Student: The target is a MarR family transcriptional regulator from Streptomyces.
Target sequence: MITPTKGIAPDRCLLAVGAQVLLQLDEPRSVSQTWARLKTWRAGHGHSSPVSFGWFVLALDVLYSMGAIELDQDILVARSMHAAPLER
Starting antibody Fv, heavy chain (HC) and light chain (LC), each numbered in order from its first residue: VH: QVQLPESGPRLVKPSETLSLTCSVSGESISKAFTLWTWIRQHPGKGLEWIGNIDSEGSTDYSPSLKTRLTISIDTSKNQFYLRLNSATAADTAVYYCARQELALRRYGFAGALMDVWGQGTTVTVSS VL: DIVMTQSPLSLPVTPGEPASISCRSSQSLLASNGYNLLDWYLQKPGQSPQLLIYLASNRFSGVPDRFSGSGSGTYFTLKISRVEAEDVGVYYCMQSYQDPDTFGQGTKVEIK

Backbone model:
């Protein structure tokens, strides 16, 4: 099925997917739990276009390279990108 | 070493359900960073992705098969399963299970790879 | 679905000589971080597929260095610098950029 061009780019952009992943990390979670939550979250919020596992992995890579997440064994943890005094 | 033998009936009648089992040996099916995957290969043709399941039971299905397809997992038996309802001759194929594993590097993620495949089992749908 | 097109479909080779297989996708597989979601598999006669190359250019563990992958966007190449008898089989490219994952139709490499 050909999806509309306007809806495809925002839903499948690595930056957009990465932001959605961060929403799933309100607390530390395994990679598998994060993936499952992302899929459910997207379905429930009008993001009906499927995100492949390969996109999810690349989104994790982007977030990791930016310092936005850490991987402790199999647990993903959202991080501030610096030790800022305003860390909330 | 990890192995993924497929099993199930080799002959399925039209309109019946095609059911296969993939038995995971050499590691736990609950392993983190892993999708357990079904792929098929039609006679004289290439490979077709069917769908996958993680250890939490979350599935992704090929859109062309989704209405007939169920993939399930039983972590206590270290197995995952394929059910394809309303079989037709077009479902005749060699069926493979595969492990899709997140490859990690010391500084980040490297990719998601189908690095282990079963030996394949031929299923024929015929009267 | 993203259509993956391989060329050639049949590739007779002489051992010791190089071989090259191309794979073209109906849309770009290049993600914004610079990775291409394109993998290569080999299915030897009577065996199941095995992973050779991931993310267009990375050799999987245990794959000999005579195998190399290159390309970006919509066009990718697998090269074997010096073909050996054990390299015969059907080579597949696969994209994981968009569900469903899709494979090329395969390239049969055989000794002539």
């Amino acid at each position: 099925m050909i999806t509309p061009t306007k809806g495809i780019a925002p839903d499948r952009c690595l930056l957009a997917v990465g932001a959605q992943v961060l929403l799933q990390l309100d607390e530390p979670r395994s990679v598998s739990q994060t993936w499952a939550r992302l899929k459910t979250w997207r379905a429930g919020h009008g993001h009906s276009s499927p995100v492949s596992f390969g996109w999810f992995v690349l989104a994790l890579d982007v977030l990791y390279s930016m310092g936005a997440i850490e991987l402790d064994q199999d647990i993903l943890v959202a991080r501030s990108m610096h030790a800022a005094p305003l860390e909330r | 070493q990890v192995q993924l033998p497929e099993s199930g009936p080799r002959l399925v009648k039209p309109s019946e359900t095609l059911s296969l089992t993939c038995s995971v040996s050499g590691e736990s099916i609950s392993k983190a960073f892993t999708l357990w995957t079904w792929i098929r290969q039609h006679p004289g043709k290439g490979l077709e992705w069917i769908g996958n399941i993680d250890s939490e039971g979350s599935t992704d299905y090929s859109p062309s098969l989704k209405t007939r397809l169920t993939i399930s997992i039983d972590t206590s038996k270290n197995q995952f399963y394929l059910r394809l309802n309303s079989a037709t001759a077009a479902d005749t194929a060699v069926y493979y299970c595969a492990r899709q594993e997140l490859a990690l590097r010391r500084y980040g993620f490297a990719g998601a790879l189908m690095d282990v495949w079963g030996q394949g089992t031929t299923v024929t749908v015929s009267s | 679905d993203i259509v993956m097109t391989q060329s050639p479909l049949s590739l007779p080779v002489t051992p010791g000589e190089p071989a090259s297989i191309s794979c073209r996708s109906s849309q770009s597989l290049l993600a914004s971080n610079g990775y291409n979601l394109l993998d290569w598999y080999l299915q030897k006669p009577g065996q199941s597929p095995q992973l050779l190359i991931y993310l267009a250019s990375n050799r999987f563990s245990g794959v000999p260095d005579r195998f190399s992958g290159s390309g970006s966007g919509t066009y990718f190449t697998l090269k074997i610098s010096r073909v050996e008898a054990e390299d015969v089989g059907v080579y597949y490219c696969m994209q994981s950029y968009q569900d469903p994952d899709t494979f090329g139709q395969g390239t049969k490499v055989e000794i002539k």
Structures and outcomes here are all computed, so each result is a predicted change in binding, not a measured one. The first edit is HC G111->A, in CDR-H3. Does it strengthen or weaken the complex with the target?

Tutor: Neither, by prediction; the two designs come out about level, so G111 stays. The model does not settle on one placement of the antibody with either residue, so there are no contacts to explain the result. Alanine adds only a methyl group to glycine, a small change that this position seems to tolerate.

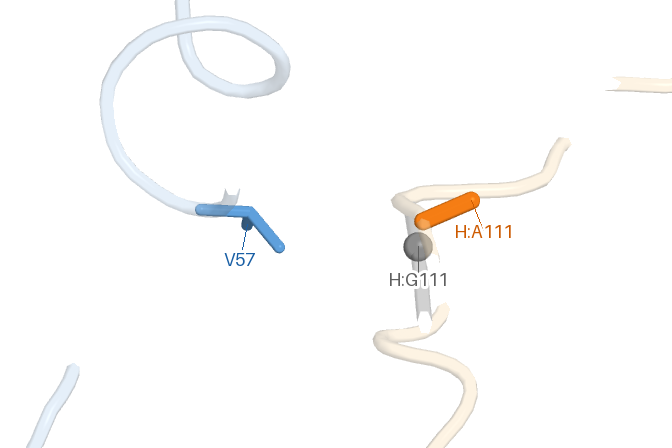
HC G111->A in close-up, with the old side chain in gray, the new one in orange and the target's V57 in blue. Dashes in these pictures mark polar contacts in a single prediction; the text goes by what most predictions agree on, which may be fewer bonds.

Student: Next is LC A31->L, in CDR-L1. Does it make this antibody a weaker binder of the target?

Tutor: Yes, weaker by prediction, and A31 is kept. Again neither version has a settled placement, so the contacts cannot say why. What is certain is that leucine is much bulkier than alanine while still nonpolar, so extra size may be the problem.

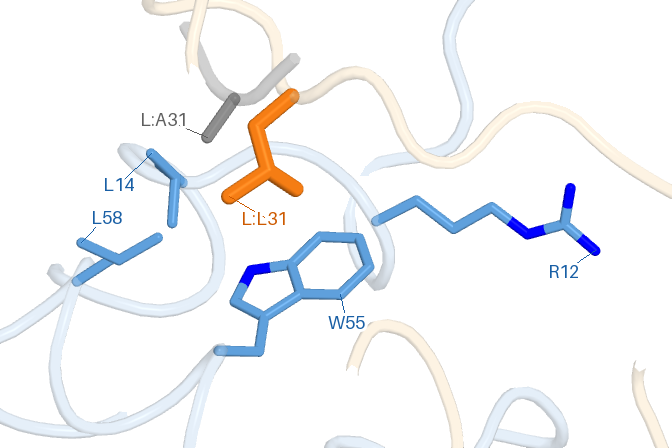
LC A31->L in close-up, with the target's R12, L14, W55 and L58.

Student: In CDR-L3, take LC Y97->R. Would that variant bind the target better or worse than the working design?

Tutor: Worse, according to the prediction, so Y97 remains. The edit trades an aromatic ring for a long, positively charged chain. Losing the ring may matter, but with no reliable placement before or after, that is only a guess from the chemistry.

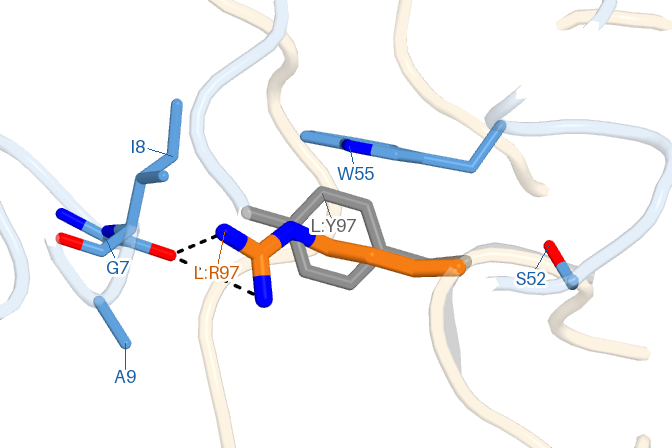
LC Y97->R in close-up, with the target's G7, I8, A9, S52 and W55.

Student: Staying in CDR-L3, what does LC D101->L do to binding?

Tutor: It is predicted to strengthen binding, and L101 is carried into the working design. The model now settles on a placement, in which L101 only grazes the target's S52, in a loop. So slight a contact does not account for the gain. One possibility is that a negative charge was unwelcome here and a neutral, greasy side chain is easier to accommodate.

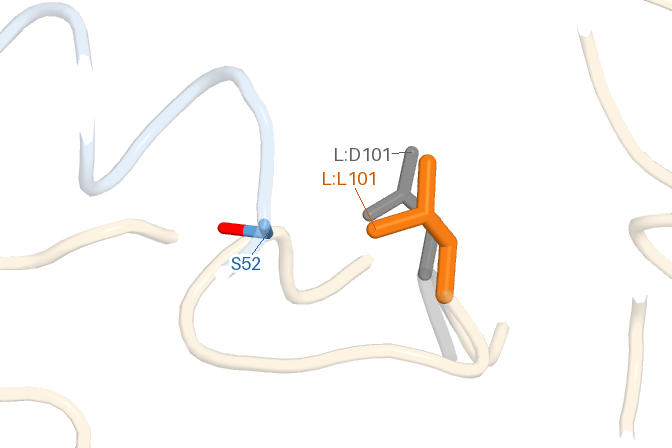
LC D101->L in close-up, with the target's S52.

Student: With L101 in place, consider HC F109->I, in CDR-H3. Does it strengthen or weaken the complex?

Tutor: It weakens it, and the predicted loss is large; F109 stays. In the working design, the phenylalanine lies against the target's L60, D61, Y64 and L71, and its backbone hydrogen-bonds to D61. With isoleucine, the model no longer finds a dependable placement. Isoleucine is also greasy, so hydrophobicity alone seems not to be enough; the flat aromatic ring probably matters.

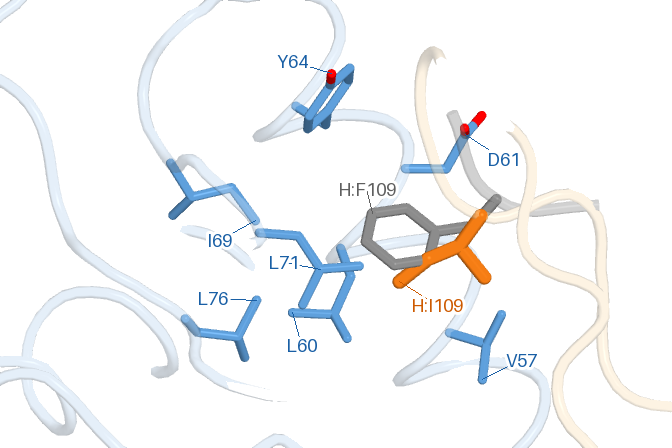
HC F109->I in close-up, with the target's V57, L60, D61, Y64, I69, L71 and L76.

Student: Back to LC Y97, this time Y97->W. Does it make the antibody a weaker binder?

Tutor: Yes, the prediction is weaker binding, and Y97 is kept. The tyrosine rests on the target's I8, R12 and W55, while its backbone hydrogen-bonds to R12 and S52. With tryptophan the placement becomes uncertain, so none of those contacts can be relied on. The new side chain is still aromatic but larger, so it may simply be too big for this spot.

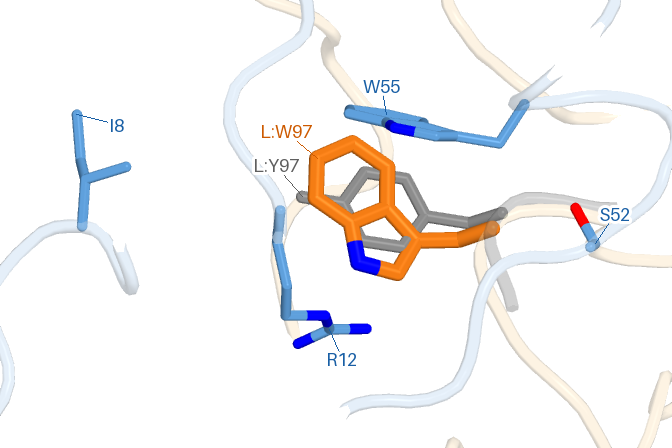
LC Y97->W in close-up, with the target's I8, R12, S52 and W55.

Student: In CDR-L1, next to A31, there is LC S32->D. Would this variant bind better or worse than the working design?

Tutor: Better, and by a large predicted margin, so D32 joins L101 in the working design. The serine makes only slight contact with the target's T5 and L14. The aspartate's side chain hydrogen-bonds to the backbone of L14 and also sits against I8 and C13. Its neighbor A31 gives up its contact with L14. The new hydrogen bond, made by a longer and charged side chain, is the likeliest reason for the gain.

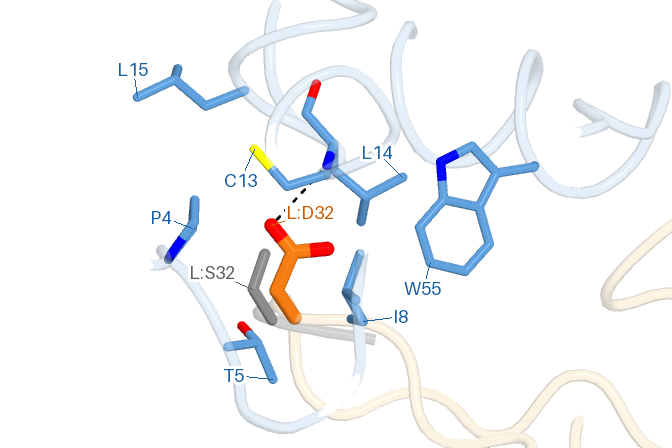
LC S32->D in close-up, with the target's P4, T5, I8, C13, L14, L15 and W55.

Student: Now HC A103->T, in CDR-H3. What does it do to binding?

Tutor: It is predicted to weaken binding badly, and A103 is retained. Neither residue has a lasting contact with the target, so the effect must be indirect. Elsewhere, HC A32 loses its backbone hydrogen bonding with the target's S32, and HC L102 comes away from V31. Threonine is bulkier and more polar than alanine, which may disturb the loop, though the contacts do not prove it.

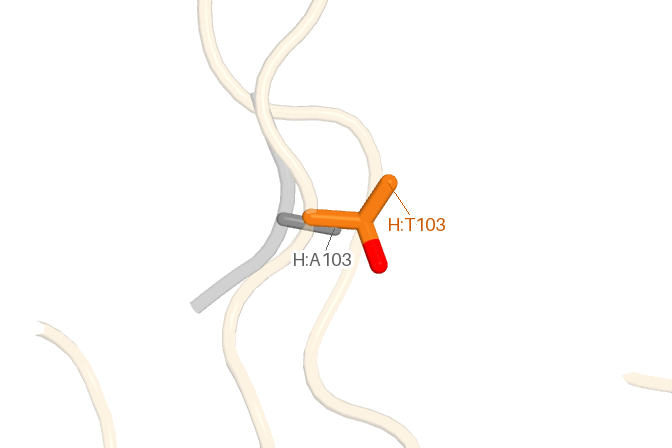
HC A103->T in close-up; no target residue is near enough to be drawn.

Student: Here is another edit at LC position 31: A31->E. Does it strengthen or weaken the complex?

Tutor: It weakens it, with a large predicted loss, and A31 stays. The alanine nestles against the target's W55; with glutamate the model loses its settled placement. Leucine at this position was also predicted to be worse, so size is a shared suspect. Here a negative charge beside a tryptophan may add to the trouble.

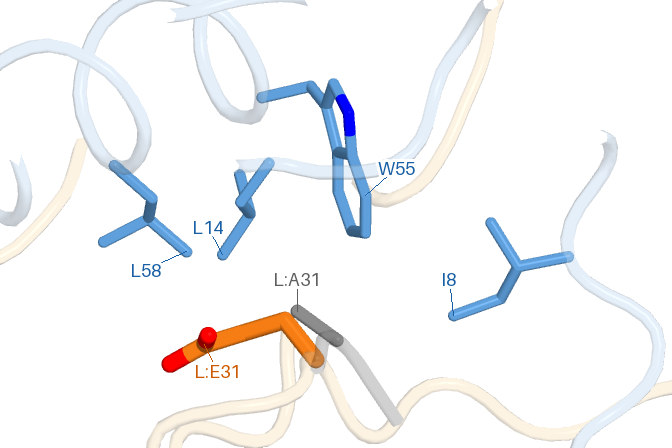
LC A31->E in close-up, with the target's I8, L14, W55 and L58.

Student: Next comes HC L35->A, in CDR-H1. Does it make this antibody a weaker binder?

Tutor: Yes, weaker by prediction, so L35 is kept. Both side chains touch the same target residue, F53, which lies in a helix. Alanine is much smaller than leucine, so it probably covers less of that greasy ring. The partner stays the same, but the contact is likely poorer.

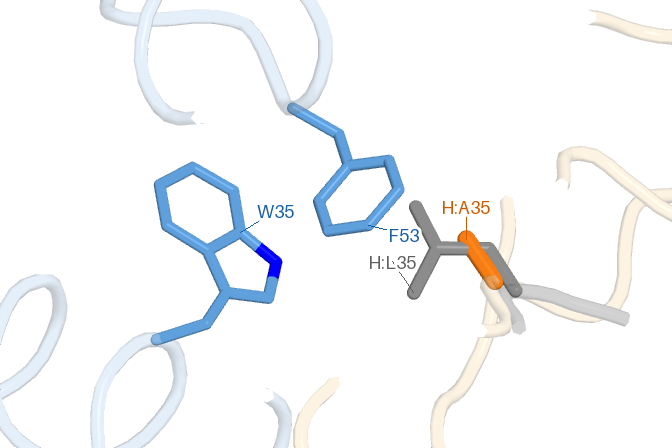
HC L35->A in close-up, with the target's W35 and F53.

Student: In CDR-H2, there is HC D54->N. Would the variant bind better or worse than the working design?

Tutor: Better, the prediction says, and N54 is carried forward with L101 and D32. The aspartate merely brushes the target's S32, W35 and A36. The asparagine's side chain hydrogen-bonds to the backbone of S32. Nearby, HC S55 gains a hydrogen bond to S32, and the backbone of HC T59 gains one to K39, while LC Q98 loses its contact with P50. The two side chains are nearly the same size, so the neutral amide probably suits this spot better than a negative charge.

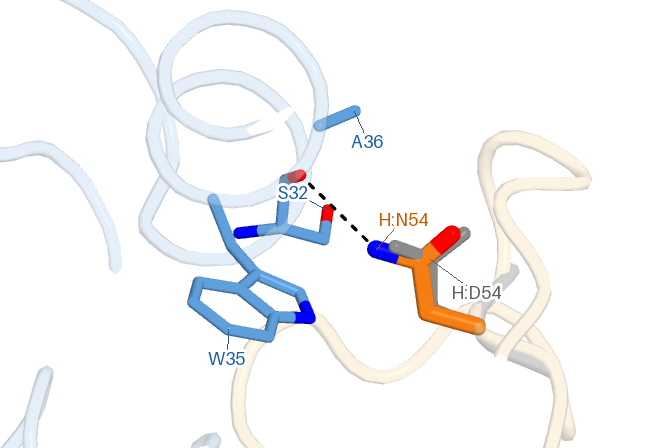
HC D54->N in close-up, with the target's S32, W35 and A36.

Student: That brings up LC Q98 itself, in CDR-L3. What does Q98->S do to binding?

Tutor: Nothing notable; predicted binding holds steady, and Q98 stays. The glutamine has only light contact with the target's R12, P50 and S52. The shorter serine still reaches R12 and S52 just as lightly, but not P50. A side chain that contributes so little can probably be trimmed at little cost.

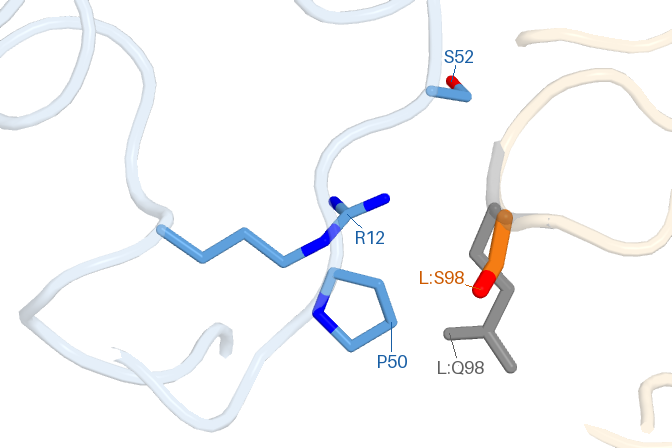
LC Q98->S in close-up, with the target's R12, P50 and S52.

Student: At LC position 97, try Y97->H. Does it strengthen or weaken the complex?

Tutor: Neither; the prediction is about level, and the tyrosine remains. Histidine keeps the contact with the target's W55 but loses the one with R12, along with the backbone hydrogen bonds to R12 and S52. On contacts alone one might expect a loss, so they do not fully explain the result. Histidine is a smaller aromatic residue, and keeping a ring against W55 may be what preserves binding.

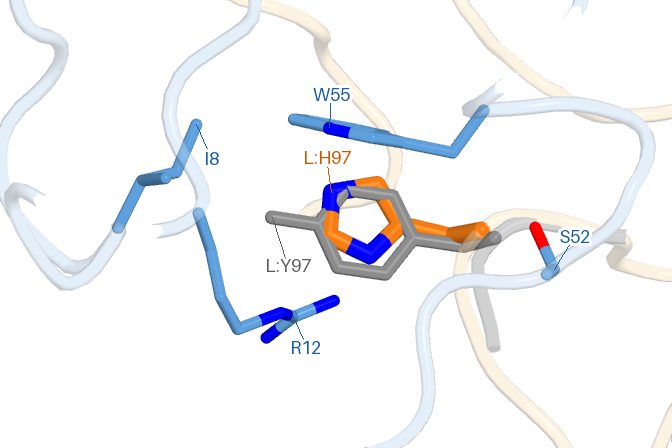
LC Y97->H in close-up, with the target's I8, R12, S52 and W55.

Student: What about LC Y35->W, in CDR-L1: does it make the antibody a weaker binder?

Tutor: No, predicted binding is essentially unchanged, and Y35 is kept. Either ring lies against the target's L58, in a helix. Both are large and aromatic, so one can apparently stand in for the other against a greasy leucine.

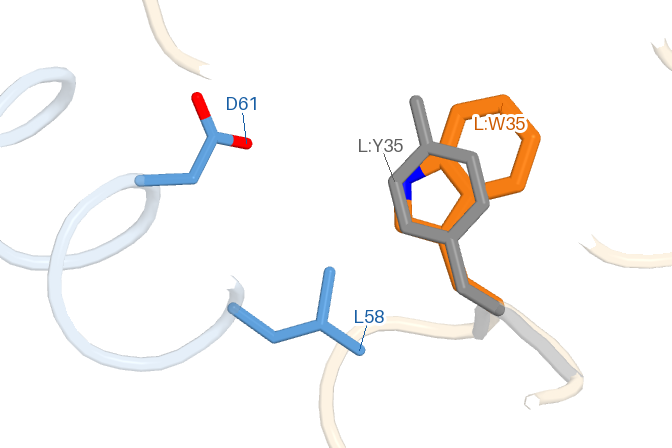
LC Y35->W in close-up, with the target's L58 and D61.

Student: HC F33->Y, in CDR-H1, adds just a hydroxyl group. Would it bind better or worse than the working design?

Tutor: About the same, by prediction, so F33 stays. The phenylalanine sits against the target's V31, L71 and D74. The tyrosine keeps V31 and D74, lets go of L71, and gains a hydrogen bond from its backbone to S32. Elsewhere, LC Q98 regains P50, but HC S55 loses its hydrogen bond to S32. These gains and losses may roughly cancel.

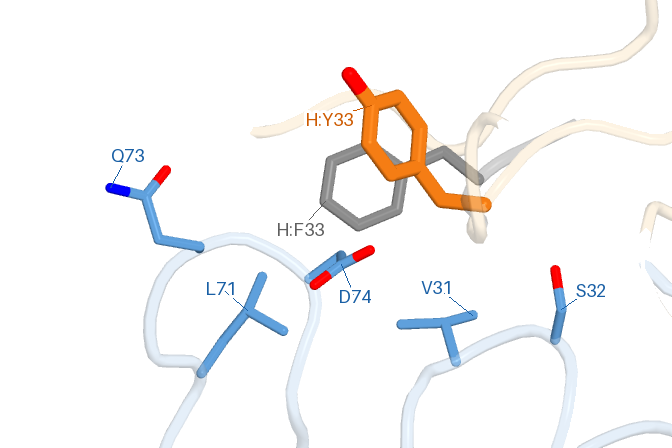
HC F33->Y in close-up, with the target's V31, S32, L71, Q73 and D74.

Student: In CDR-H2, HC E56->D keeps the charge but shortens the side chain. What does it do to binding?

Tutor: It is predicted to weaken binding, and E56 is retained. The glutamate lies along the target's S32 and Q33. The aspartate keeps Q33, and its side chain hydrogen-bonds to that residue's backbone, but it no longer reaches S32. LC Q98 also picks up P50. Those gains evidently do not compensate, and the shorter reach is a plausible reason.

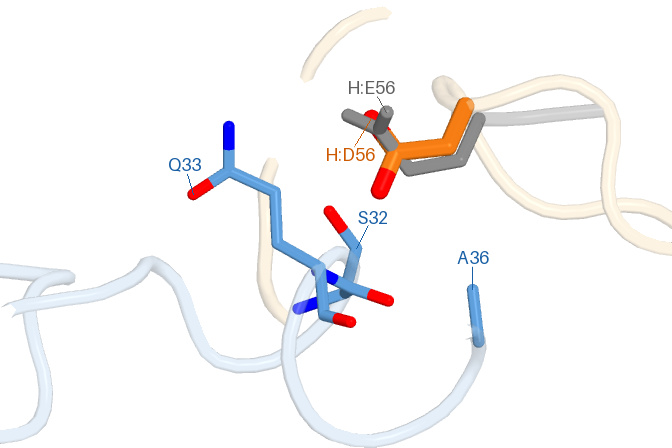
HC E56->D in close-up, with the target's S32, Q33 and A36.

Student: Returning to HC F109, now F109->T. Does it strengthen or weaken the complex?

Tutor: It weakens it, by prediction, so F109 stays. In the working design the phenylalanine touches the target's L60, D61, Y64, I69 and L71, and its backbone hydrogen-bonds to D61. The threonine keeps no stable contact; only its neighbor, HC A110, gains one, with D61. A small, partly polar side chain is a poor substitute for an aromatic ring among greasy residues, which fits the earlier loss with isoleucine.

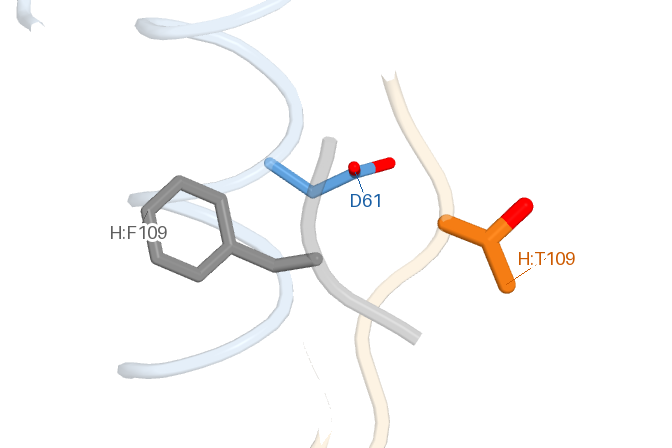
HC F109->T in close-up, with the old antibody laid onto the new placement and the target's D61 drawn.

Student: And HC G111->L, in CDR-H3: does it make the antibody a weaker binder?

Tutor: Yes, much weaker by prediction, and G111 is kept. Both residues make only faint contact with the target's V57, so the leucine gains nothing there. Elsewhere, HC S55 loses its hydrogen bond to S32, and HC L102 its contact with V31. Alanine was tolerated here, so the trouble is probably leucine's bulk rather than the loss of glycine itself.

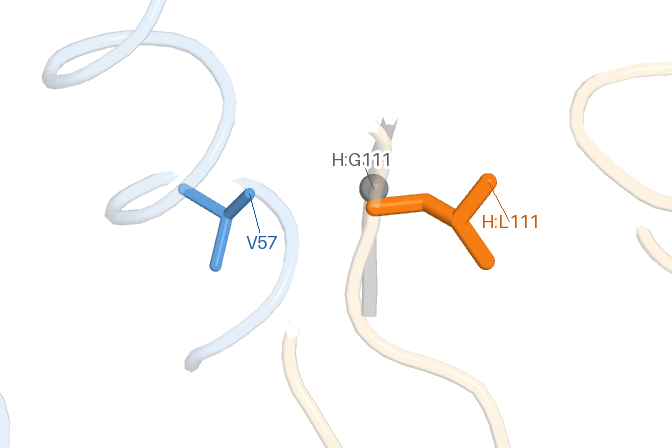
HC G111->L in close-up, with the target's V57.

Student: So which design ends up best?

Tutor: The one carrying LC D101->L, LC S32->D and HC D54->N. It is predicted to bind far better than the start, and the model is confident of its placement.
Final design: VH: QVQLPESGPRLVKPSETLSLTCSVSGESISKAFTLWTWIRQHPGKGLEWIGNINSEGSTDYSPSLKTRLTISIDTSKNQFYLRLNSATAADTAVYYCARQELALRRYGFAGALMDVWGQGTTVTVSS VL: DIVMTQSPLSLPVTPGEPASISCRSSQSLLADNGYNLLDWYLQKPGQSPQLLIYLASNRFSGVPDRFSGSGSGTYFTLKISRVEAEDVGVYYCMQSYQDPLTFGQGTKVEIK

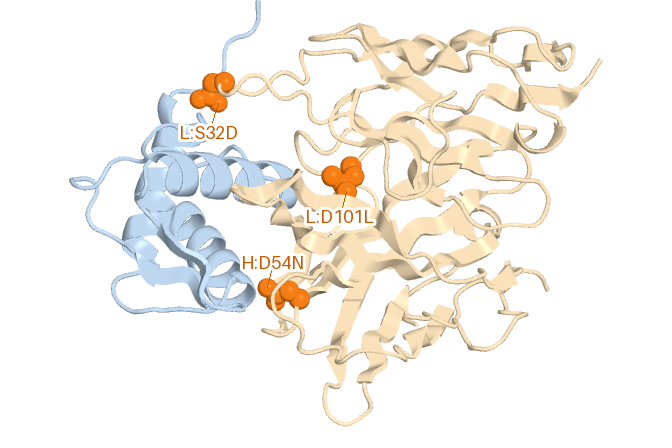
The whole final complex, with the target in pale blue, the antibody in pale orange and the side chains that differ from the start as orange spheres.

Student: What, then, does this target want from a binder?

Tutor: The predictions favor four things.

First, an aromatic ring for the greasy patch around the target's L60, Y64, I69 and L71. HC F109 fills it, and neither isoleucine nor threonine replaces it. HC L35 likewise needs its size against F53.

Second, polar groups matched to the helix around S32 and Q33. HC N54 and S55 hydrogen-bond to S32, and HC E56 appears to need its full length. HC D60 pairs with K39 and HC R105 with D61, opposite charges meeting, though no edit tested either pair.

Third, on the light chain, an aspartate at position 32 to hydrogen-bond to the backbone of L14. A ring at position 35 suits L58, whether tyrosine or tryptophan. Position 97 accepts tyrosine or histidine near W55, but not tryptophan or arginine.

Fourth, restraint where space seems short. Avoid leucine or glutamate at LC 31, threonine at HC 103 and leucine at HC 111. Negative charge is a matter of place: it helps at LC 32, yet neutral residues do better at LC 101 and HC 54. The reason at LC 101 remains the least certain, because its contact is so slight.